Mutating a minibinder against a tail assembly chaperone protein

The target is a tail assembly chaperone protein, or possibly one domain of it: MKKTYAVKPKTEIELQFEDGKSINITFGAAAIQHLITDFDGGLSEALESEYTELCARIIYSGSVEHEPEMSFDKAKQIVSNLDLETLTSIIEDFTDSLGKEKKAEIKELQKKSMMEFVTKKSI

The starting design is an 80-residue minibinder: SKEEKKKVNKLIPLIIHFLLTLIFILPDDDKEFKKIYSKFAKLLSKIISSNKVTEDMIKKLEDILKDLISLFKNVMEKDQ

Computed backbone of the complex, before any changes:
């Protein structure tokens, strides 16, 4: 019996800065696995984090294979200098790179985290 | 004023957190999210370019946060 797999192209991003420097980011299976395994608490803690840390984890995990000098602290510095449209685009590209099962898992974790945040802050 | 800048410095990161978090939760084509996002992006641009914060801008930021919270709560109610 022939098995057919739909192969989705890897999402590739280049962040180009005004000084002419660039960093390359790829959202493939390796980047997602790094996000899950490289940080204490894994994906659950990342999704409960303030947005700058979450974005930094996403950028770090997507860039570490292309940028040997990338560090989490450097990724946080990069996030602090990005405008809203760029941050939004990176997050949208990350979510679009996820498979159905992982996307559903992240959605449910984020719903739980956001509900706790709203309830705890009395918002 | 100093007090107004403190409020904005608390509100803007909170609104960004909600916006970026809702991307994980909402479908790509959610019209209400896009509307709220556009309002915030325009207001943020005005705040940055003017380098001034008015009471009207603060009220608009507070309204944007309220709309985001309502959008999130509506999504959670539909999922019940």

All structures and changes in binding described here are computed predictions, not laboratory measurements.

Round 1. Y37W and L44M change the binder's second helix. Both original residues pack on target L84, and Y37 also touches and hydrogen-bonds to target T88. Following these mutations, the binder is predicted to bind far more weakly, and the starting design remains the current lead. No reliable complex emerges. Tryptophan lacks the tyrosine hydroxyl and may crowd this patch, but L44M could also contribute.

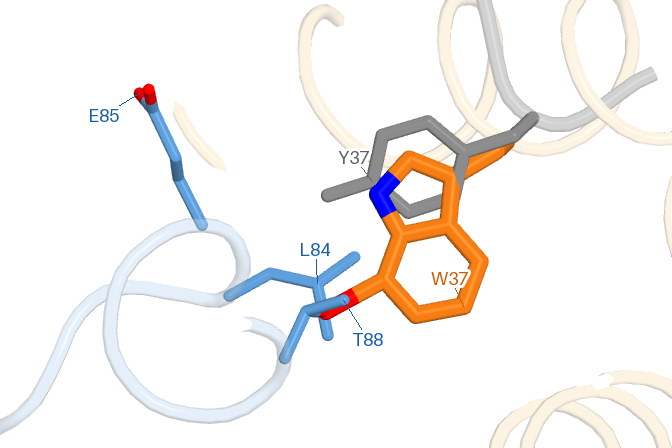
Y37W near target L84, E85 and T88, with the old side chain gray, the new one orange and target residues blue. Each close-up shows one of several predicted models, with close polar atoms joined by dashes; the discussion ignores those that don't recur across predictions.

Round 2. I16F and H17L sit in the first helix. I16 lies against target Y51 and L84, while H17 touches target E50 and Y51 and hydrogen-bonds to the Y51 backbone. The pair gives a large predicted loss of affinity, with no dependable placement on the target. A leucine side chain cannot make that hydrogen bond, and phenylalanine may be too bulky at 16.

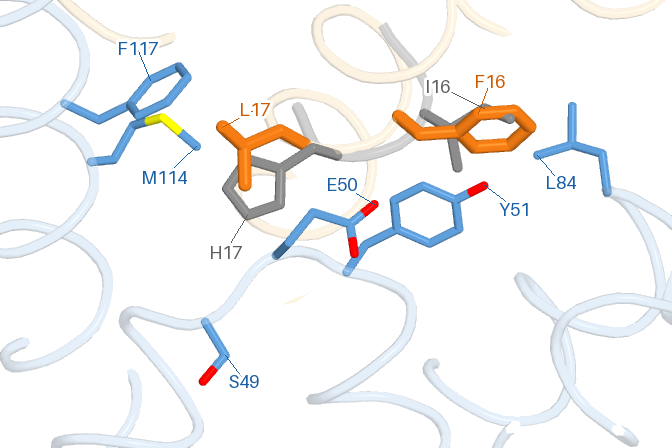
I16F and H17L overlaid on the earlier pose, near target E50, Y51, L84 and F117.

Round 3. H17L, at the histidine beside target E50 and Y51, is now paired with F18Y, whose original ring rests on target M114, F117 and V118. This variant is predicted to lose much of its affinity, and its position is uncertain. Besides giving up the histidine's hydrogen bond, it may push a hydroxyl into a greasy patch.

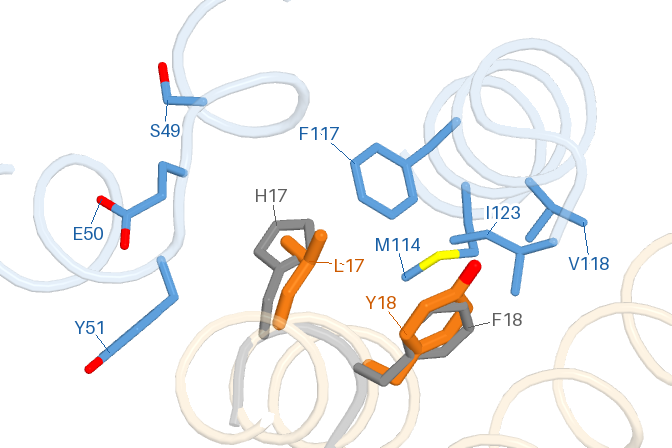
H17L and F18Y overlaid on the earlier pose, near target Y51, M114, F117 and V118.

Round 4. Y37F removes the hydroxyl from the residue bonded to target T88. F72Y adds one to a third-helix ring that packs on target M114, M115 and V118. Incorporating both is expected to reduce affinity sharply, and no convincing pose is found. Either a lost hydrogen bond or a buried, unpartnered hydroxyl could account for that.

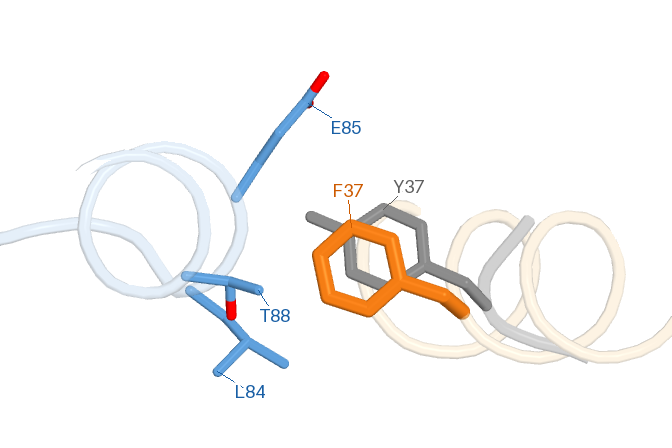
Y37F beside target L84, E85 and T88.

Round 5. F24A and F72L replace two binder aromatics. F24 nestles among target L54, I91, F94, T95, I106 and Q110, and F72 covers target M114, M115 and V118. Against the current lead, the variant is predicted to be a much poorer binder, with no settled binding mode. Alanine would leave the pocket largely empty, a likely cost, though F72L is not tested separately.

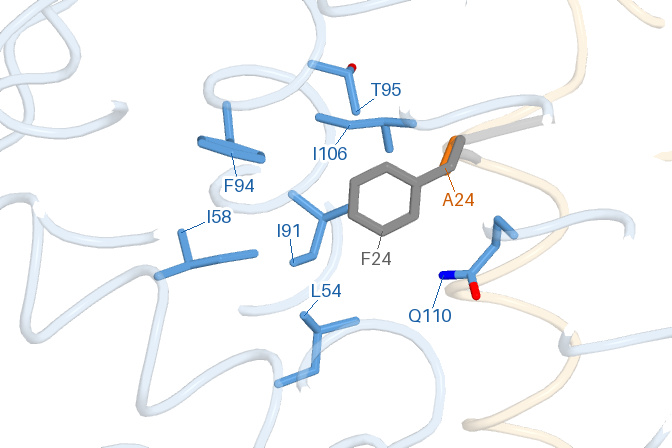
F24A overlaid on the earlier pose, among target L54, I91, F94, T95, I106 and Q110.

Round 6. P13N replaces a first-helix proline that only grazes target Y51. The mutation is predicted to be strongly unfavorable for binding, and the complex becomes ill-defined. So light a contact does not explain this. Proline may instead shape the helix that presents the neighboring interface residues.

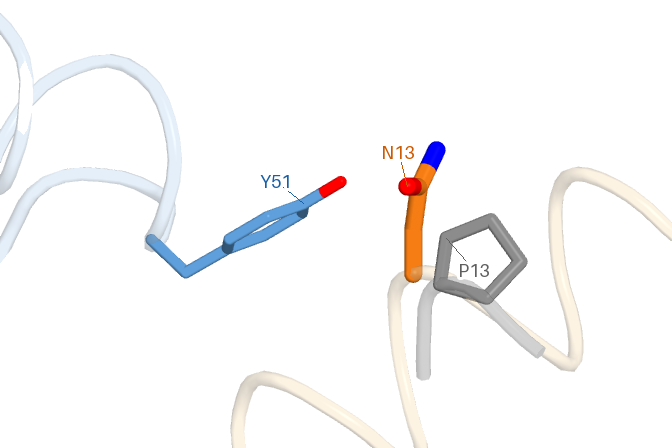
P13N next to target Y51.

Round 7. I16F, at the contact with target Y51 and L84, is combined with F24R, in the pocket around target L54, I91 and F94. With these mutations, predicted binding is far weaker and cannot be assigned a trustworthy pose. Burying arginine's charge among nonpolar residues would be costly, although I16F may share the blame.

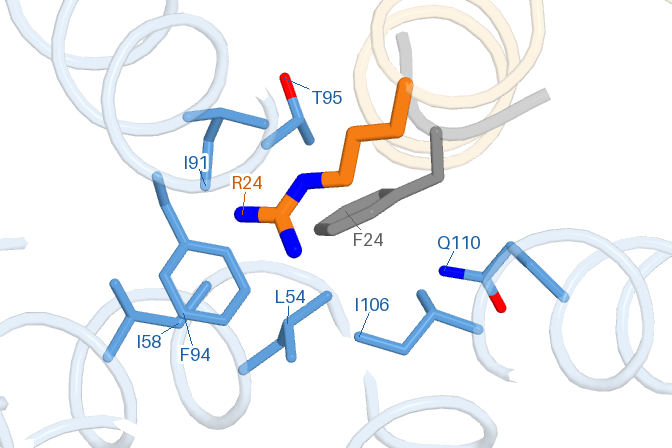
F24R overlaid on the earlier pose, among target L54, I91, F94 and I106.

Round 8. I25D changes a residue packed on target Q110 and K111, and Y37N shortens the one reaching target L84 and T88. The result is a large predicted drop in affinity, without a credible complex. Aspartate might in principle pair with the lysine, but both mutations give up nonpolar surface, which probably matters more.

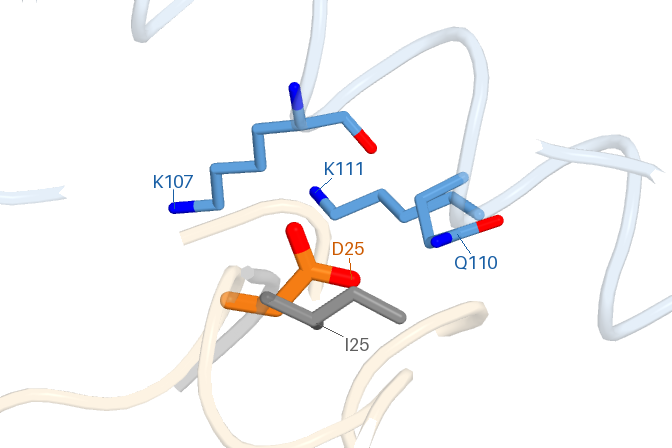
I25D overlaid on the earlier pose, near target K107, Q110 and K111.

Round 9. Y37K alone replaces the tyrosine that packs on target L84 and bonds to T88. The variant is predicted to lose affinity. K37 forms a salt bridge with target E92 in place of those contacts, while binder H17 picks up target F117 and binder L20 loses target L87. An exposed ion pair seems a poor trade for a packed, hydrogen-bonded ring.

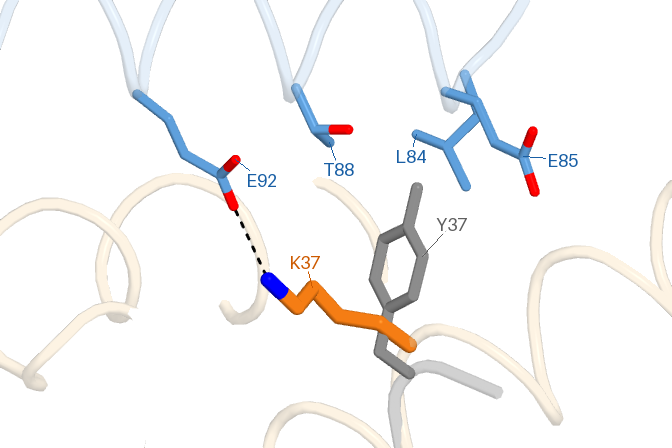
Y37K with target L84, E85, T88 and E92.

Round 10. I23P alters a first-helix residue lying on target T88, I91 and E92, and D79T removes a salt-bridge partner of target K111. Incorporating them is predicted to cut affinity severely, leaving the docking unresolved. Proline could distort the helix just before binder F24, and the lost charge pair may add to the cost.

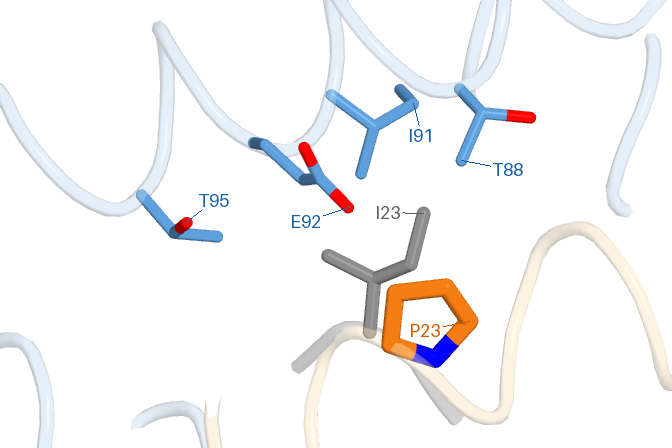
I23P near target T88, I91, E92 and T95.

Round 11. H17F replaces the histidine bonded to the target Y51 backbone, and I25V trims the residue against target Q110 and K111. Compared with the current lead, this is predicted to be a far poorer binder, with no reliable pose. Phenylalanine keeps a ring but loses the polar nitrogens, which may be the problem, though I25V also removes packing surface.

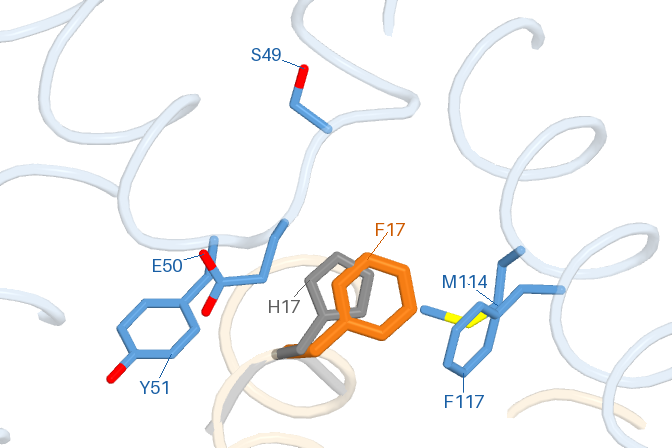
H17F overlaid on the earlier pose, near target E50, Y51, M114 and F117.

Round 12. T21G removes a first-helix side chain that packs on target Q110 and M114. It is predicted to be favorable for binding, and the variant becomes the current lead. G21 only brushes those two residues, so new contacts do not explain the gain. Glycine usually destabilizes a helix, but here it may let the helix seat more comfortably against the target.

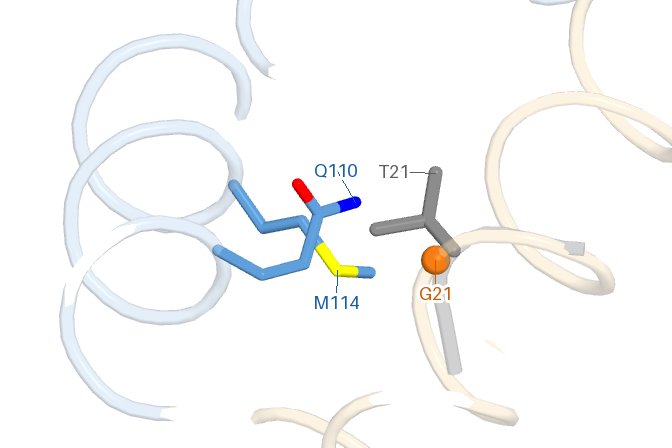
T21G facing target Q110 and M114.

Round 13. Y37K is tried on the G21 background, again replacing the contact with target L84 and T88. Following the mutation, the binder is predicted to bind more weakly. As before, K37 pairs with target E92 and binder H17 gains target F117. The repeat supports the inference that this salt bridge cannot replace the tyrosine's contacts.

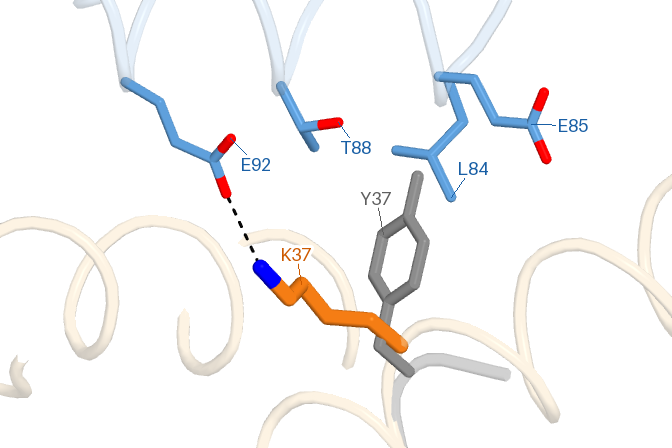
Y37K in the G21 design, with target L84, T88 and E92.

Round 14. G21Y puts a ring where glycine skims target Q110 and M114, and F40D replaces a second-helix residue packed on target L84. Together they give a predicted affinity loss. Y21 reaches target L47, Y51, L54, Q110 and M114 and hydrogen-bonds to the S49 backbone. However, D40 makes no lasting contact, and binder Y37 loses target L84 and its bond to T88. Binder I16 and I25 gain target L84 and K107, respectively, but the disruption along the second helix may outweigh these additions.

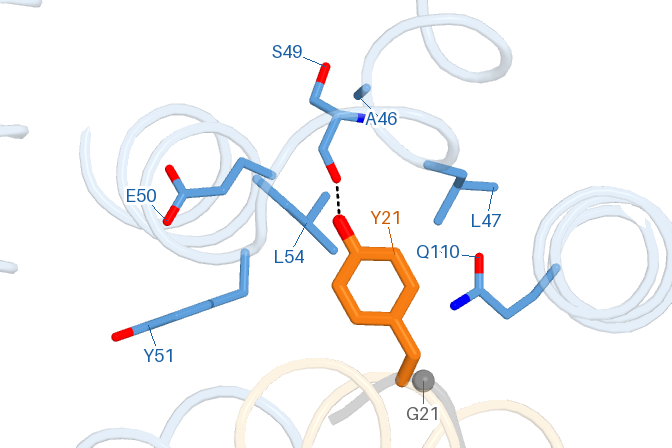
G21Y among target L47, S49, Y51, L54 and Q110.

Round 15. K6R changes a residue with no persistent target contact, and L20V shortens one that now touches target Y51 and T88. The variant is predicted to gain affinity and takes over as the current lead. R6 stays off the interface, while V20 keeps target Y51 and exchanges T88 for C55. Binder H17 and F18 gain target F117 and I123, respectively. A closer fit around valine is plausible, although neither mutation is tested alone.

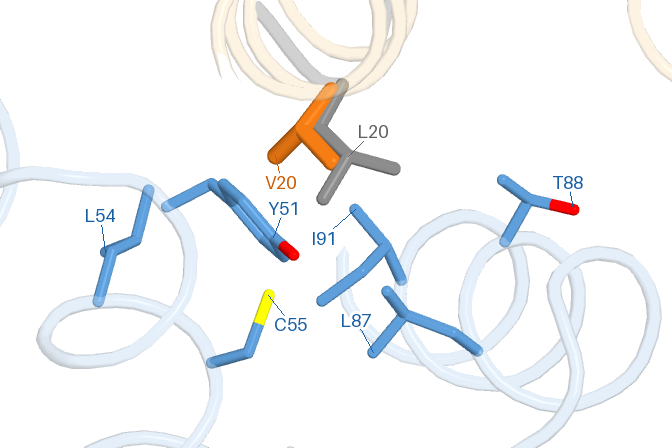
L20V near target Y51, C55, T88 and I91.

Round 16. H17G removes the side chain that, in the current lead, packs on target F117. Incorporating it is predicted to reduce affinity greatly, and no well-defined complex remains. This single mutation shows that the prediction depends on position 17 itself. The cause could be lost packing, or a helix loosened by glycines at both 17 and 21.

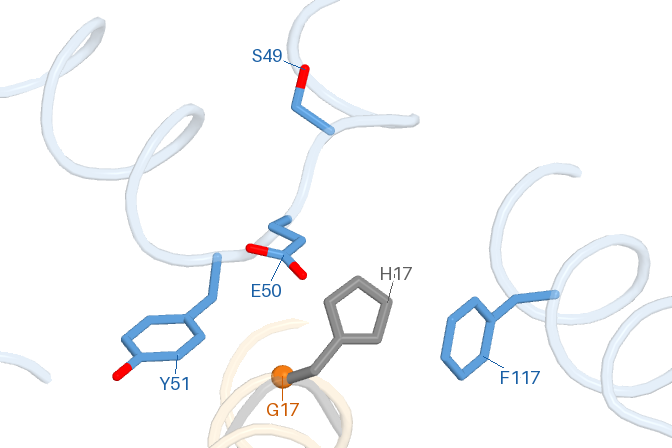
H17G overlaid on the earlier pose, near target E50, Y51 and F117.

Round 17. P13V and I16Y change two residues facing target Y51, which P13 touches lightly and I16 packs against. Relative to the current lead, they are predicted to make a much poorer binder. V13 contacts target E50, and Y16 spans target Y51, L84 and L87, so the contacts do not account for the loss. It does echo the earlier variants that removed P13 or put an aromatic at 16.

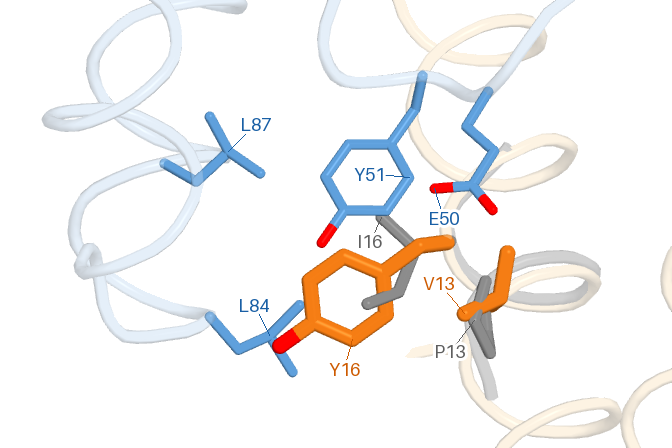
P13V and I16Y near target E50, Y51, L84 and L87.

Round 18. L14D changes a first-helix residue packed on target F117, and L65F enlarges a third-helix residue with no regular target contact. The pair is predicted to favor binding and is carried into the current lead. D14 still touches F117 and adds a salt bridge to target K121, while F65 also packs on F117. Binder H17 regains target E50 and Y51, and binder F18 loses target I123. Both the charge pair and the aromatic contact could help, and their shares cannot be separated.

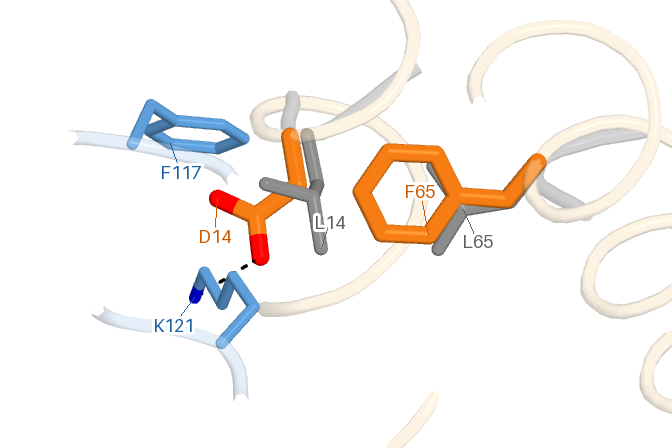
L14D and L65F with target F117 and K121.

Round 19. G21L adds bulk at the glancing contact with target Q110 and M114, and D28K reverses a loop charge lying close to the likewise negative target D96. With both, the binder is predicted to bind far more weakly. Yet L21 packs on Q110 and M114, K28 forms a salt bridge with D96, and binder I16 gains target L84. These contacts do not explain the result. Crowding at 21 would fit the other variants there, but D28K cannot be cleared.

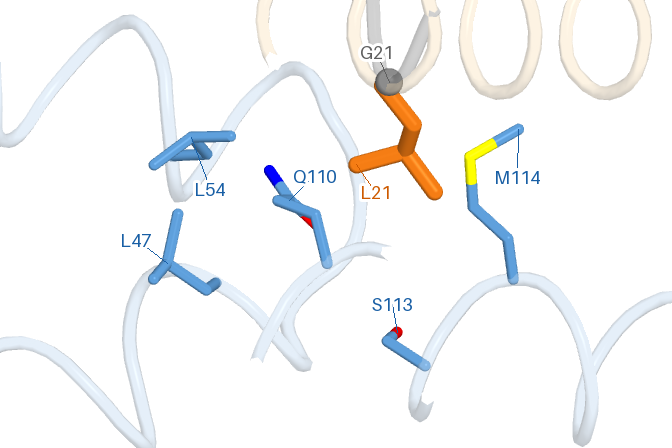
G21L near target L47, L54, Q110 and M114.

The best design comes from round 18 and carries K6R, L14D, L20V, T21G and L65F. It has a confidently modelled interface and is predicted to bind far better than the start.

Its sequence is: SKEEKRKVNKLIPDIIHFLVGLIFILPDDDKEFKKIYSKFAKLLSKIISSNKVTEDMIKKLEDIFKDLISLFKNVMEKDQ

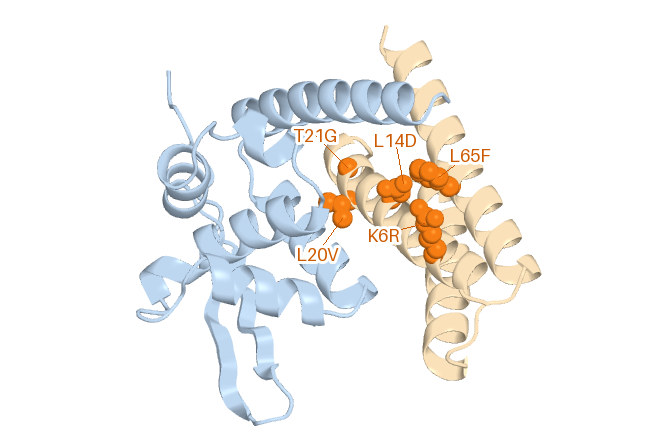
The final complex, with the target pale blue, the binder pale orange and side chains that differ from the start as orange spheres.

For this target, the predictions favor a largely hydrophobic interface with a few well-placed polar groups. Binder F24 fills the pocket around target L54, I91 and F94, flanked by aliphatic V20, I23 and I25. Binder F18, F65, F72 and M76 cover the nonpolar stretch formed by target M114, M115, F117 and V118. Binder F40 and L44 rest on target L84, alongside Y37, which both packs and hydrogen-bonds to target T88. Binder H17 likewise combines packing with a hydrogen bond, to the target Y51 backbone. Acidic binder residues at 14 and 79 complement target K121 and K111.

The predictions also favor keeping binder P13 and I16 and using glycine at 21. They argue against replacing H17, exchanging Y37 for lysine or losing P13. With less certainty, because the mutations came in pairs, they disfavor aromatics at 16, bulk at 21, proline at 23, a small or charged residue at 24, and acids at 25 or 40. Added contacts and salt bridges often accompany weaker predicted binding here, and appear worthwhile only when the existing fit is preserved.